Target, an antibiotic biosynthesis monooxygenase from Verrucomicrobiales: MIFAKIHYSKPYEEMHDGMLSFLESRFDRVQGGLQCDSWIWIHFGQDKVAVDTFTSMNHEVKSATHGKHVGEVMRALQEKYQVEVYPEPETEAHEAL

Starting binder, an 86-residue minibinder: MSAYMRRAAEDARVVLRMEGVDPSRVSVDEALEIVEEKMIEAAEIYLENYDPDLFPGRAAYALKVLSGEFSDEEMREVIREALRRL

In silico complex, binder last:
Amino acid sequence: MIFAKIHYSKPYEEMHDGMLSFLESRFDRVQGGLQCDSWIWIHFGQDKVAVDTFTSMNHEVKSATHGKHVGEVMRALQEKYQVEVYPEPETEAHEAL
Amino acid sequence: MSAYMRRAAEDARVVLRMEGVDPSRVSVDEALEIVEEKMIEAAEIYLENYDPDLFPGRAAYALKVLSGEFSDEEMREVIREALRRL
Repeated sequence: MIFAKIHYSKPYEEMHDGMLSFLESRFDRVQGGLQCDSWIWIHFGQDKVAVDTFTSMNHEVKSATHGKHVGEVMRALQEKYQVEVYPEPETEAHEAL
Repeated sequence: MSAYMRRAAEDARVVLRMEGVDPSRVSVDEALEIVEEKMIEAAEIYLENYDPDLFPGRAAYALKVLSGEFSDEEMREVIREALRRL
């Protein structure tokens, strides 16, 4: 499920390091990499949030579950970035493959 | 172009940009060698960190890259598209 999209004009590979560092400063269990797509995973016990560019040229906020963990990540990102929160979560395109 | 090929074209664009490749001075074959090496490395790193509950599509793409399921012609099309995007 895709909950939000982050808006910026730079290519996402230029946004990666700053976004990863920012999320690492807000959450305890963060992992990420760039290599090709930018991917950042934030762990909340058994719940997980991804902030990545796999399905879009801009970072999207993704989770398999609804809950406070998604809201916490989106609120943190809103402190530094322009975040478009979807009224209903969208299906990730590659989930249908 | 399939969804996986579109993703691969974006991957190739980023690899070629980060390697500092000049699209006016590189052949498709030269760019392909650079991109294949880096895409395999990226897929290996992803699967070392893989979470099957979150990203079944991303994992399937990483496996497709590692298994060599892109044909030579598919990869050439991917490279031509990436060079156009640079």

The site comprised the target's helical Tyr12 and Glu13, loops carrying Gln35–Asp37 and Thr53–Met57, a sheet bearing Trp39 and Trp41, and the tail from Glu92 to Leu97. All structures and outcomes here were computed, and real binding may differ. Each trial edited the parent, the best binder up to that point.

Trial 1 made Tyr4→Val + Glu10→Tyr + Val14→Asn in the first helix. Tyr4 had rested on target Leu97, Glu10 had hydrogen-bonded to target Tyr12, and Val14 had touched target Tyr12, Glu13 and Cys36. Predicted affinity fell sharply. No reliable pose emerged, perhaps because nonpolar packing and a hydrogen bond were disturbed together.

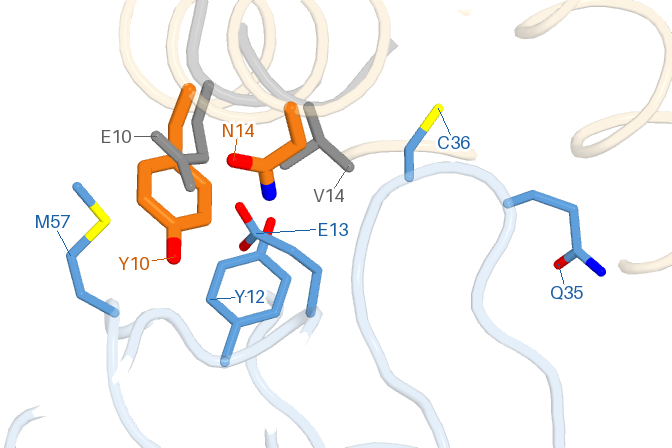
Glu10→Tyr and Val14→Asn near target Tyr12, Glu13 and Cys36, with old side chains gray, new ones orange and target residues blue. These views use one predicted model apiece and draw its polar contacts as dashes; a bond that most other predictions lack is treated as absent in the text.

In trial 2, Arg7→Val + Arg58→Pro replaced two arginines. Arg7 had hydrogen-bonded to the target's Tyr12 and Thr53–Phe54 backbone, while Arg58 had formed a salt bridge with target Asp37. The variant was predicted to bind much more weakly. Val7 only grazed target Met57 and Pro58 merely packed on target Phe54; neither could supply arginine's polar bonds, a likely cause.

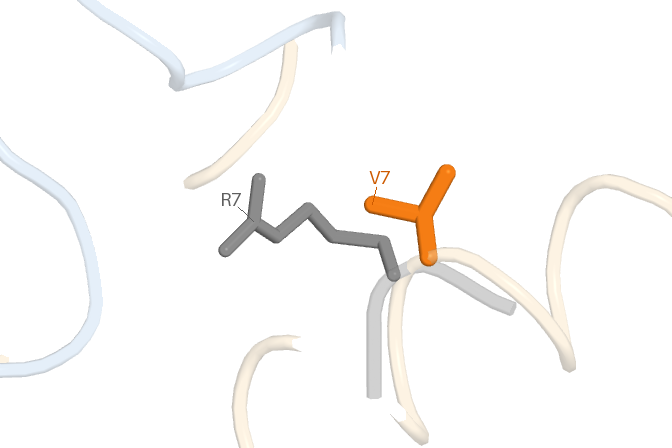
Arg7→Val in close-up.

Trial 3 combined Arg7→Met + Phe55→His, changing the same hydrogen-bond donor and a loop ring that lay against target Trp41, Ala50 and Lys62. The pair was predicted to be very harmful. The binder could not be placed with confidence, possibly because methionine cannot make arginine's hydrogen bonds and histidine is more polar than phenylalanine.

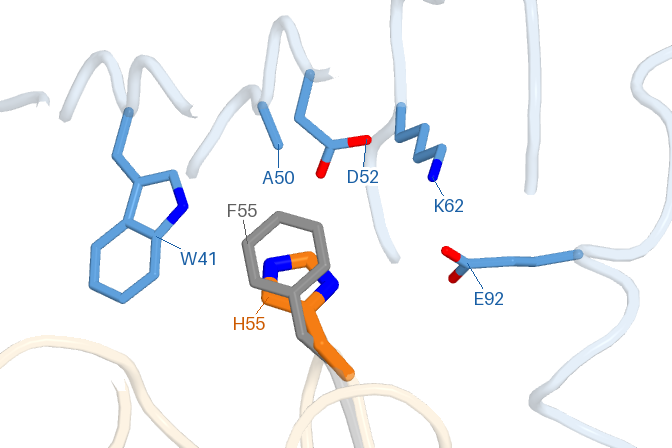
Phe55→His beside target Trp41, Ala50 and Lys62.

Trial 4 introduced Asp11→Lys + Met18→Phe + Ala42→Gly. Asp11 had touched target Cys36, close to the like-charged target Asp37; Met18 and Ala42 had touched target Leu34 and Gln35, respectively. Predicted affinity dropped steeply. Without a dependable pose the cause was unclear, although a bulky ring or a helix-loosening glycine could have outweighed any benefit of reversing the charge.

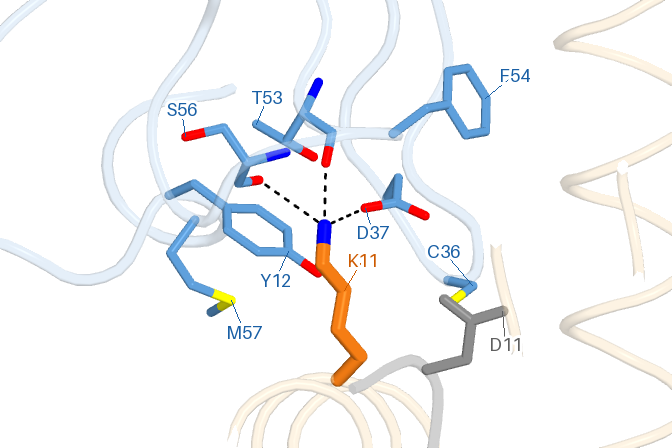
Asp11→Lys near target Cys36 and Asp37.

Trial 5, Tyr4→Phe + Met18→Val, trimmed the residues contacting target Leu97 and Leu34. This binder was predicted to bind more tightly and became the parent. Phe4 lay against target His94, and Val18 only brushed target Leu34. Elsewhere, binder Arg58 gained a salt bridge to target Asp52 and binder Asp11 no longer sat close to target Asp37, so the benefit may have been electrostatic and indirect.

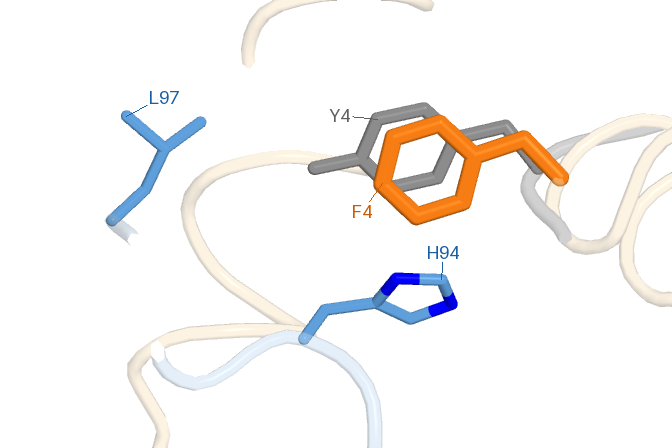
Tyr4→Phe with target His94 and Leu97.

Trial 6 made Ala8→Leu + Asp11→Arg + Ala42→Asp + Ile79→Val. Asp11 had touched target Cys36 and Ala42 target Gln35; the other two had no lasting contact. Predicted affinity rose, and all four edits were carried forward. In a shifted pose, Arg11 formed a salt bridge with target Asp37, packed on target Tyr12 and Cys36, and hydrogen-bonded to the target backbone at Thr53 and Ser56. Asp42 bonded to the backbone of target Asp37 despite their shared charge. Arginine's reach and multiple donors plausibly suited this acidic, carbonyl-lined spot, though no edit was tested alone.

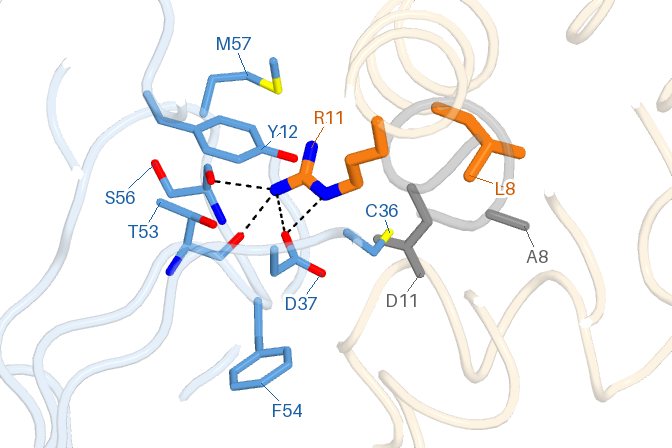
Asp11→Arg and Ala8→Leu, with target Tyr12, Asp37, Thr53 and Ser56.

In trial 7, the edits were Val14→Lys + Glu41→Met + Tyr46→Glu + Lys64→Arg. Val14 had nestled among target Tyr12, Glu13, Leu34 and Cys36, and the others had touched target Gln35 (lightly), Phe54 and His94, respectively. The set was predicted to be strongly harmful. The binder docked differently, with Lys14 reaching target Asp37 and Met41 and Glu46 out of contact. Putting charges at two packing positions probably undermined the previous fit.

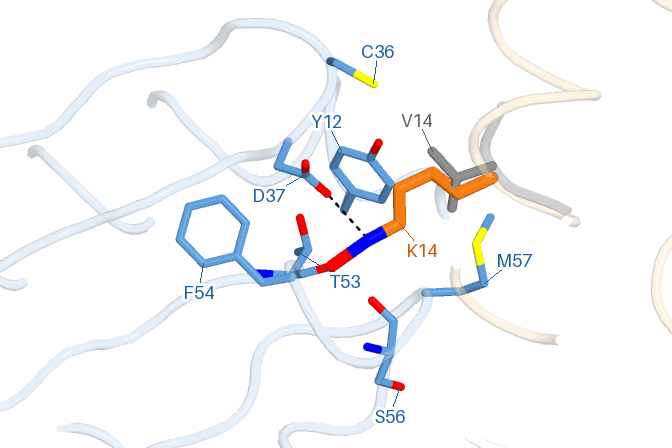
Val14→Lys near target Tyr12, Asp37 and Met57.

Trial 8, Arg11→Ile + Arg13→Glu, replaced the salt-bridge partners of target Asp37 and Glu13. Much weaker binding was predicted. The pose shifted, Ile11 touched only target Cys36, and Glu13 of the binder made no stable contact. Losing both charge pairs was the likely reason.

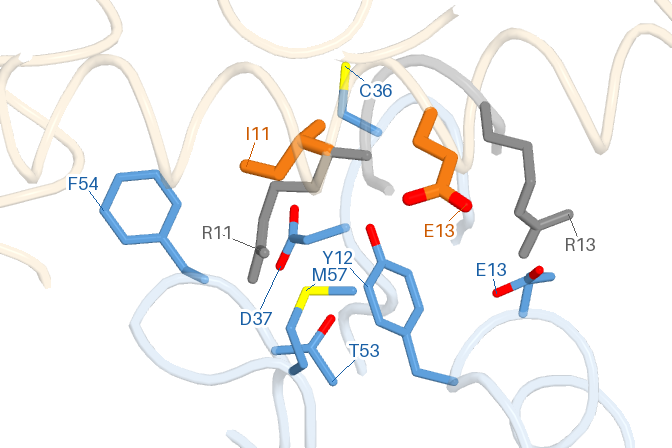
Arg11→Ile and Arg13→Glu with target Glu13, Cys36 and Asp37.

Trial 9 tested Glu48→Leu + Ala59→Leu. Glu48 had skimmed target Trp41, and the Ala59 backbone had hydrogen-bonded to target His94. Predicted affinity fell. Leu48 made only glancing contacts, Leu59 made none consistently, and binder Phe4 left target His94. The leucines apparently added bulk without finding useful packing.

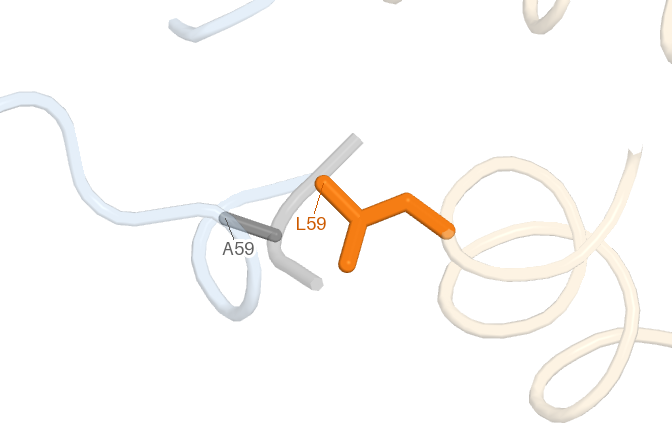
Ala59→Leu in close-up.

Trial 10 paired Arg11→Glu + Ala59→Leu, at the residues bonded to target Asp37 and His94. The variant was predicted to bind far more weakly. The pose shifted, Leu59 again lacked a partner, and Glu11 sat near the negative target Asp37. Because the drop exceeded that of trial 9, which shared Leu59, exchanging attraction for repulsion probably contributed.

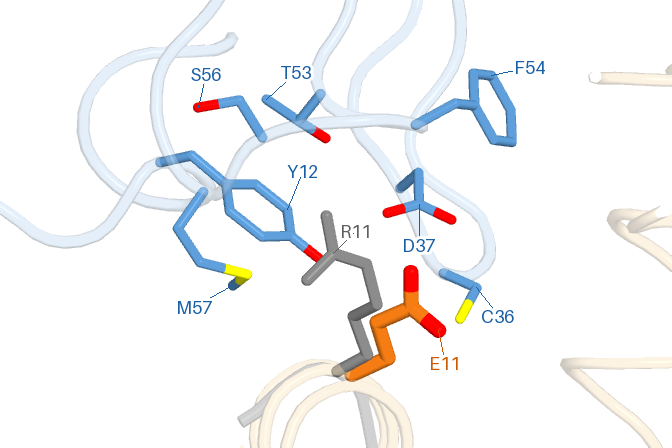
Arg11→Glu beside target Cys36 and Asp37.

Trial 11 made Phe4→Leu + Val18→Ala + Asp42→Asn + Leu54→Phe. On the target, Phe4 had contacted His94 and Leu97, Val18 Leu34, Asp42 Cys36, Asp37 and Phe54, and Leu54 Ala64. The combination was predicted to be harmless but no better, so the parent stayed. Leu4 and Ala18 lost packing, and the binder's new Phe54 met target Lys62. Asn42 kept the backbone bond and added a hydrogen bond to the side chain of target Asp37, which may have offset the losses.

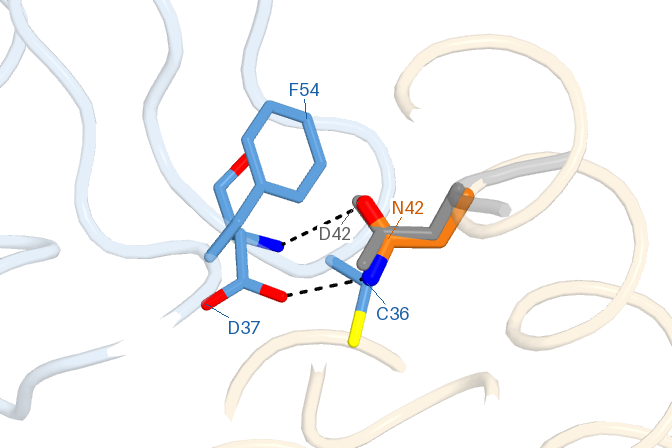
Asp42→Asn with target Cys36, Asp37 and Phe54.

Trial 12, Asp42→Pro + Ile45→Gln, altered the second helix, where Asp42 had bonded to the backbone of target Asp37 and Ile45 had rested on target Trp39, Trp41 and Phe54. Predicted affinity plunged. No trustworthy pose remained. Proline could have distorted the helix, and polar glutamine was probably a poor match for the aromatic patch.

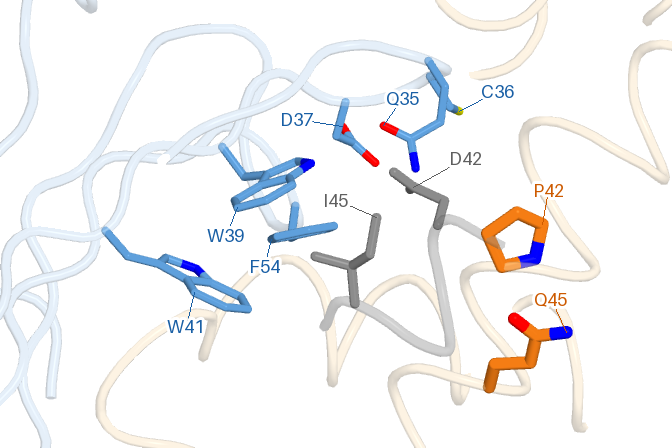
Asp42→Pro and Ile45→Gln near target Asp37, Trp39, Trp41 and Phe54.

In trial 13, Arg11→Ile + Arg13→Met put nonpolar residues in place of the partners of target Asp37 and Glu13. This was predicted to be very harmful. In a shifted pose, Ile11 touched target Cys36 and Met13 grazed target Met57. As no negative charge was added this time, losing the arginines seemed sufficient to explain trial 8 as well.

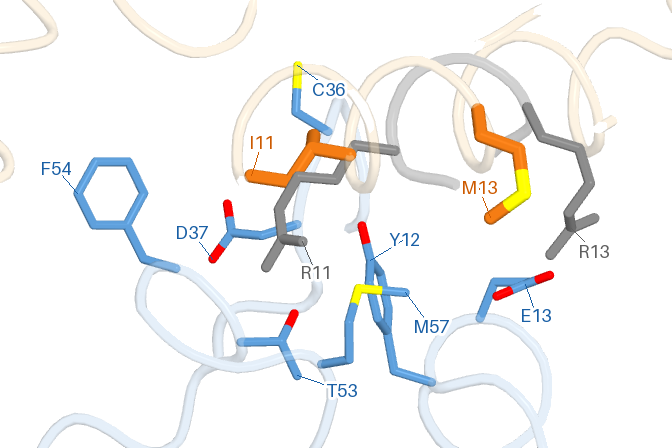
Arg11→Ile and Arg13→Met with target Glu13, Asp37 and Met57.

Trial 14 introduced Phe55→Met + Ala60→Gln + Glu69→Leu. Phe55 had leaned on target Glu92, the Ala60 backbone had bonded to target His94, and Glu69 had no regular partner. Predicted affinity was essentially unchanged, and the edits were not retained. None of the new residues held a contact, suggesting that these peripheral interactions mattered little in this parent.

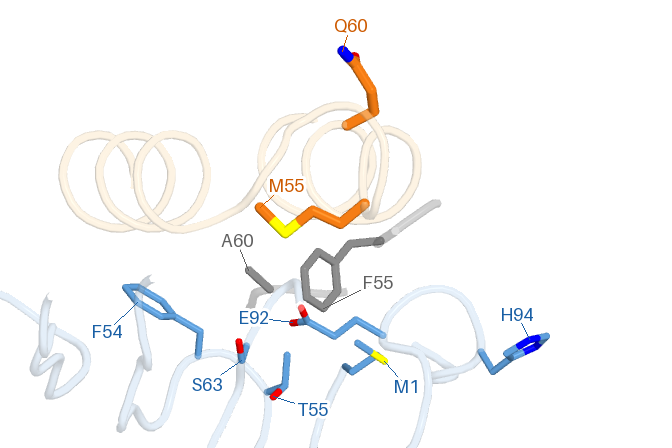
Phe55→Met and Ala60→Gln with target Glu92 and His94.

Trial 15 made Arg11→Phe + Ile45→Leu, changing the partner of target Asp37 and the residue on the target's aromatic patch. The binder was predicted to bind much more weakly. The pose moved, and Phe11 packed on target Cys36, Asp37 and Phe54 without polar bonds, while Leu45 retained only target Trp39. Ring packing apparently could not replace arginine's bonds, although the reduced contact at position 45 may also have counted.

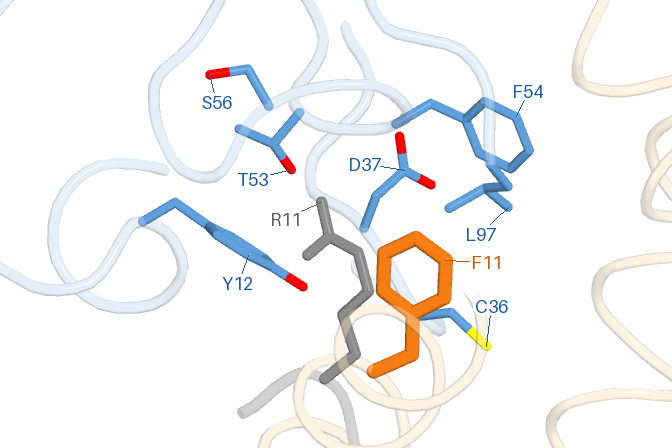
Arg11→Phe near target Cys36, Asp37 and Phe54.

Trial 16 combined Arg11→Glu + Phe55→Leu, whose original residues had engaged target Asp37 and Glu92. Predicted affinity again fell a long way. The Leu55 backbone bonded to target His94, but Glu11 faced the like charge of target Asp37. Since position 55 had tolerated methionine, the charge reversal was the likelier cause.

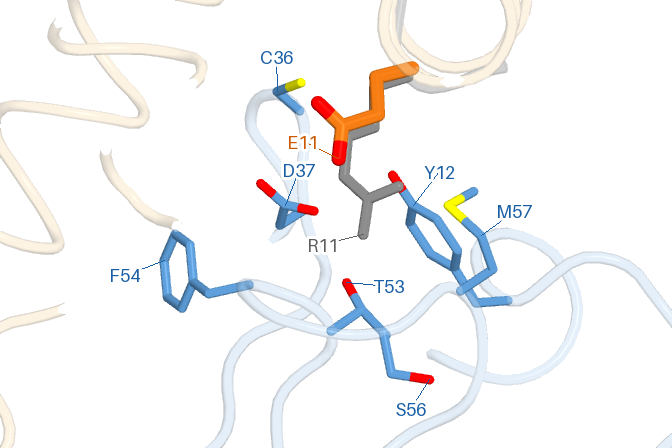
Arg11→Glu with target Tyr12, Cys36 and Asp37.

Trial 17 comprised Val15→Leu + Tyr46→Leu + Phe55→Ser + Ala59→Lys, at positions that had contacted target Cys36, Phe54, Glu92 and His94, respectively. Together they were predicted to be highly harmful. The binder adopted another pose, in which Leu15 and Lys59 lacked stable contacts and Leu46 and Ser55 barely reached the target. Removal of the Tyr46 ring, shared with trial 7, was one possible cause.

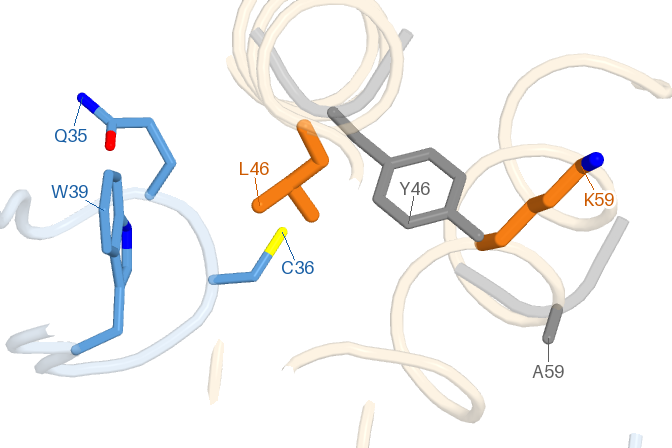
Tyr46→Leu and Ala59→Lys, with target Gln35, Cys36 and Trp39.

In trial 18, the edits were Asp42→Glu + Asp53→Lys + Leu54→Val. Asp42 had bonded to the backbone of target Asp37, Asp53 had been free of steady contact, and Leu54 had touched target Ala64. Predicted affinity rose, making this the parent. The longer Glu42 hydrogen-bonded to the backbone of both target Cys36 and Asp37, whereas Lys53 and Val54 made little or no contact. The pose shifted, and binder Arg7 joined Arg11 in pairing with target Asp37. These added bonds plausibly explained the gain, although the edits were not separated.

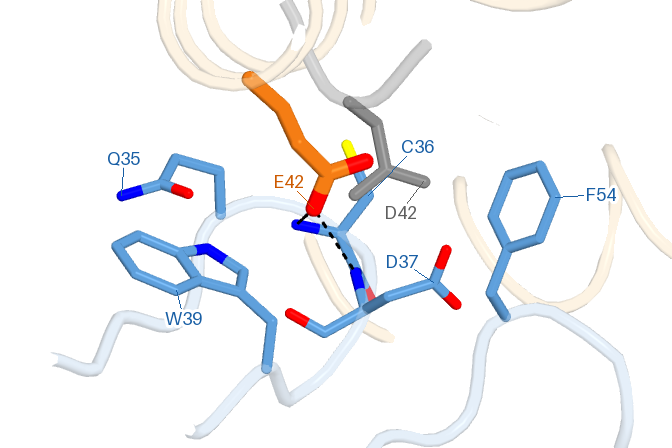
Asp42→Glu beside target Gln35, Cys36 and Asp37.

Trial 19 made Arg11→Lys + Tyr46→Arg + Lys53→Leu. Arg11 had bridged target Asp37 and Glu95, Tyr46 had packed on target Trp39, Trp41 and Phe54, and Lys53 had no steady partner. Far weaker binding was predicted. As the pose shifted, Lys11 paired with target Asp37 but not Glu95, Arg46 lost target Trp39, and Leu53 met target Lys62 and Ser63. Binder Arg7 also lost its salt bridge. Positive charge alone may not have sufficed at position 11, though losing the tyrosine could equally have been responsible.

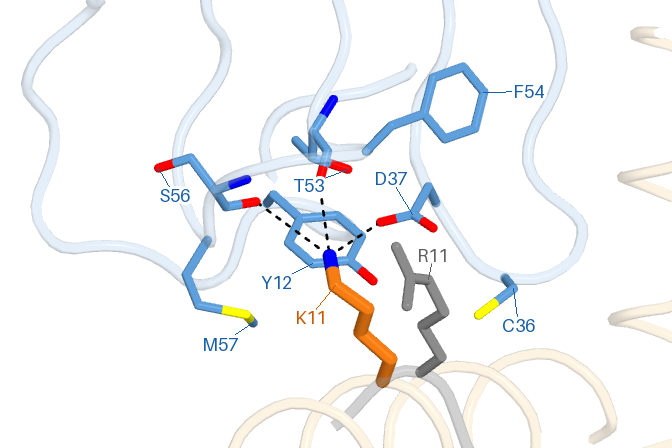
Arg11→Lys near target Asp37, Thr53 and Ser56.

The best design came from trial 18 and carried the edits of trials 5, 6 and 18. It had a confidently modelled interface and was predicted to bind far more tightly than the starting binder.

Final binder: MSAFMRRLAERARVVLRVEGVDPSRVSVDEALEIVEEKMIEEAEIYLENYDPKVFPGRAAYALKVLSGEFSDEEMREVVREALRRL

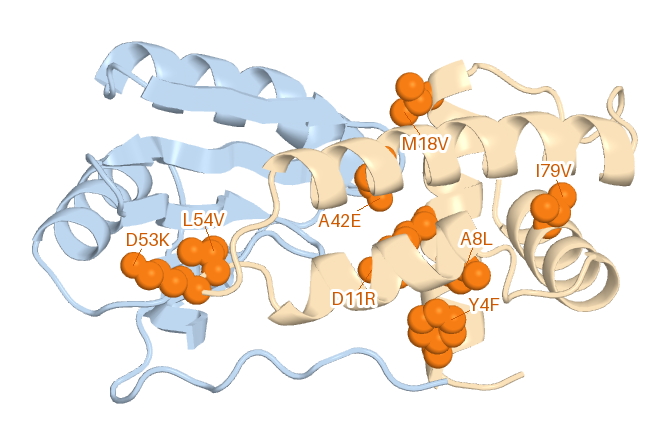
The final complex, with the target pale blue, the binder pale orange and side chains that differ from the start as orange spheres.

For this target, the predictions favored arginines at binder positions 7 and 11, pairing with target Asp37 and bonding to the backbone of the target's Thr53–Phe54 loop, and an arginine at 13 facing target Glu13. Position 42 suited a polar side chain able to bond to the target's Cys36–Asp37 backbone, with glutamate in the best design. Packing came from binder Val14 and Val15 around target Tyr12 and Cys36, and from binder Ile45 and Tyr46 on the patch of target Trp39, Trp41 and Phe54. Binder Arg58 added salt bridges to target Asp52 and Glu92, while positions 4, 18, 54 and 55 appeared more tolerant.

The predictions disfavored variants that replaced Arg11 with acidic or nonpolar residues or even lysine, removed Arg7 or the Tyr46 ring, made position 14 or 45 polar, enlarged Ala59, or put proline or glycine at 42. Every trial changed several residues, so these preferences remained inferences, best supported at position 11.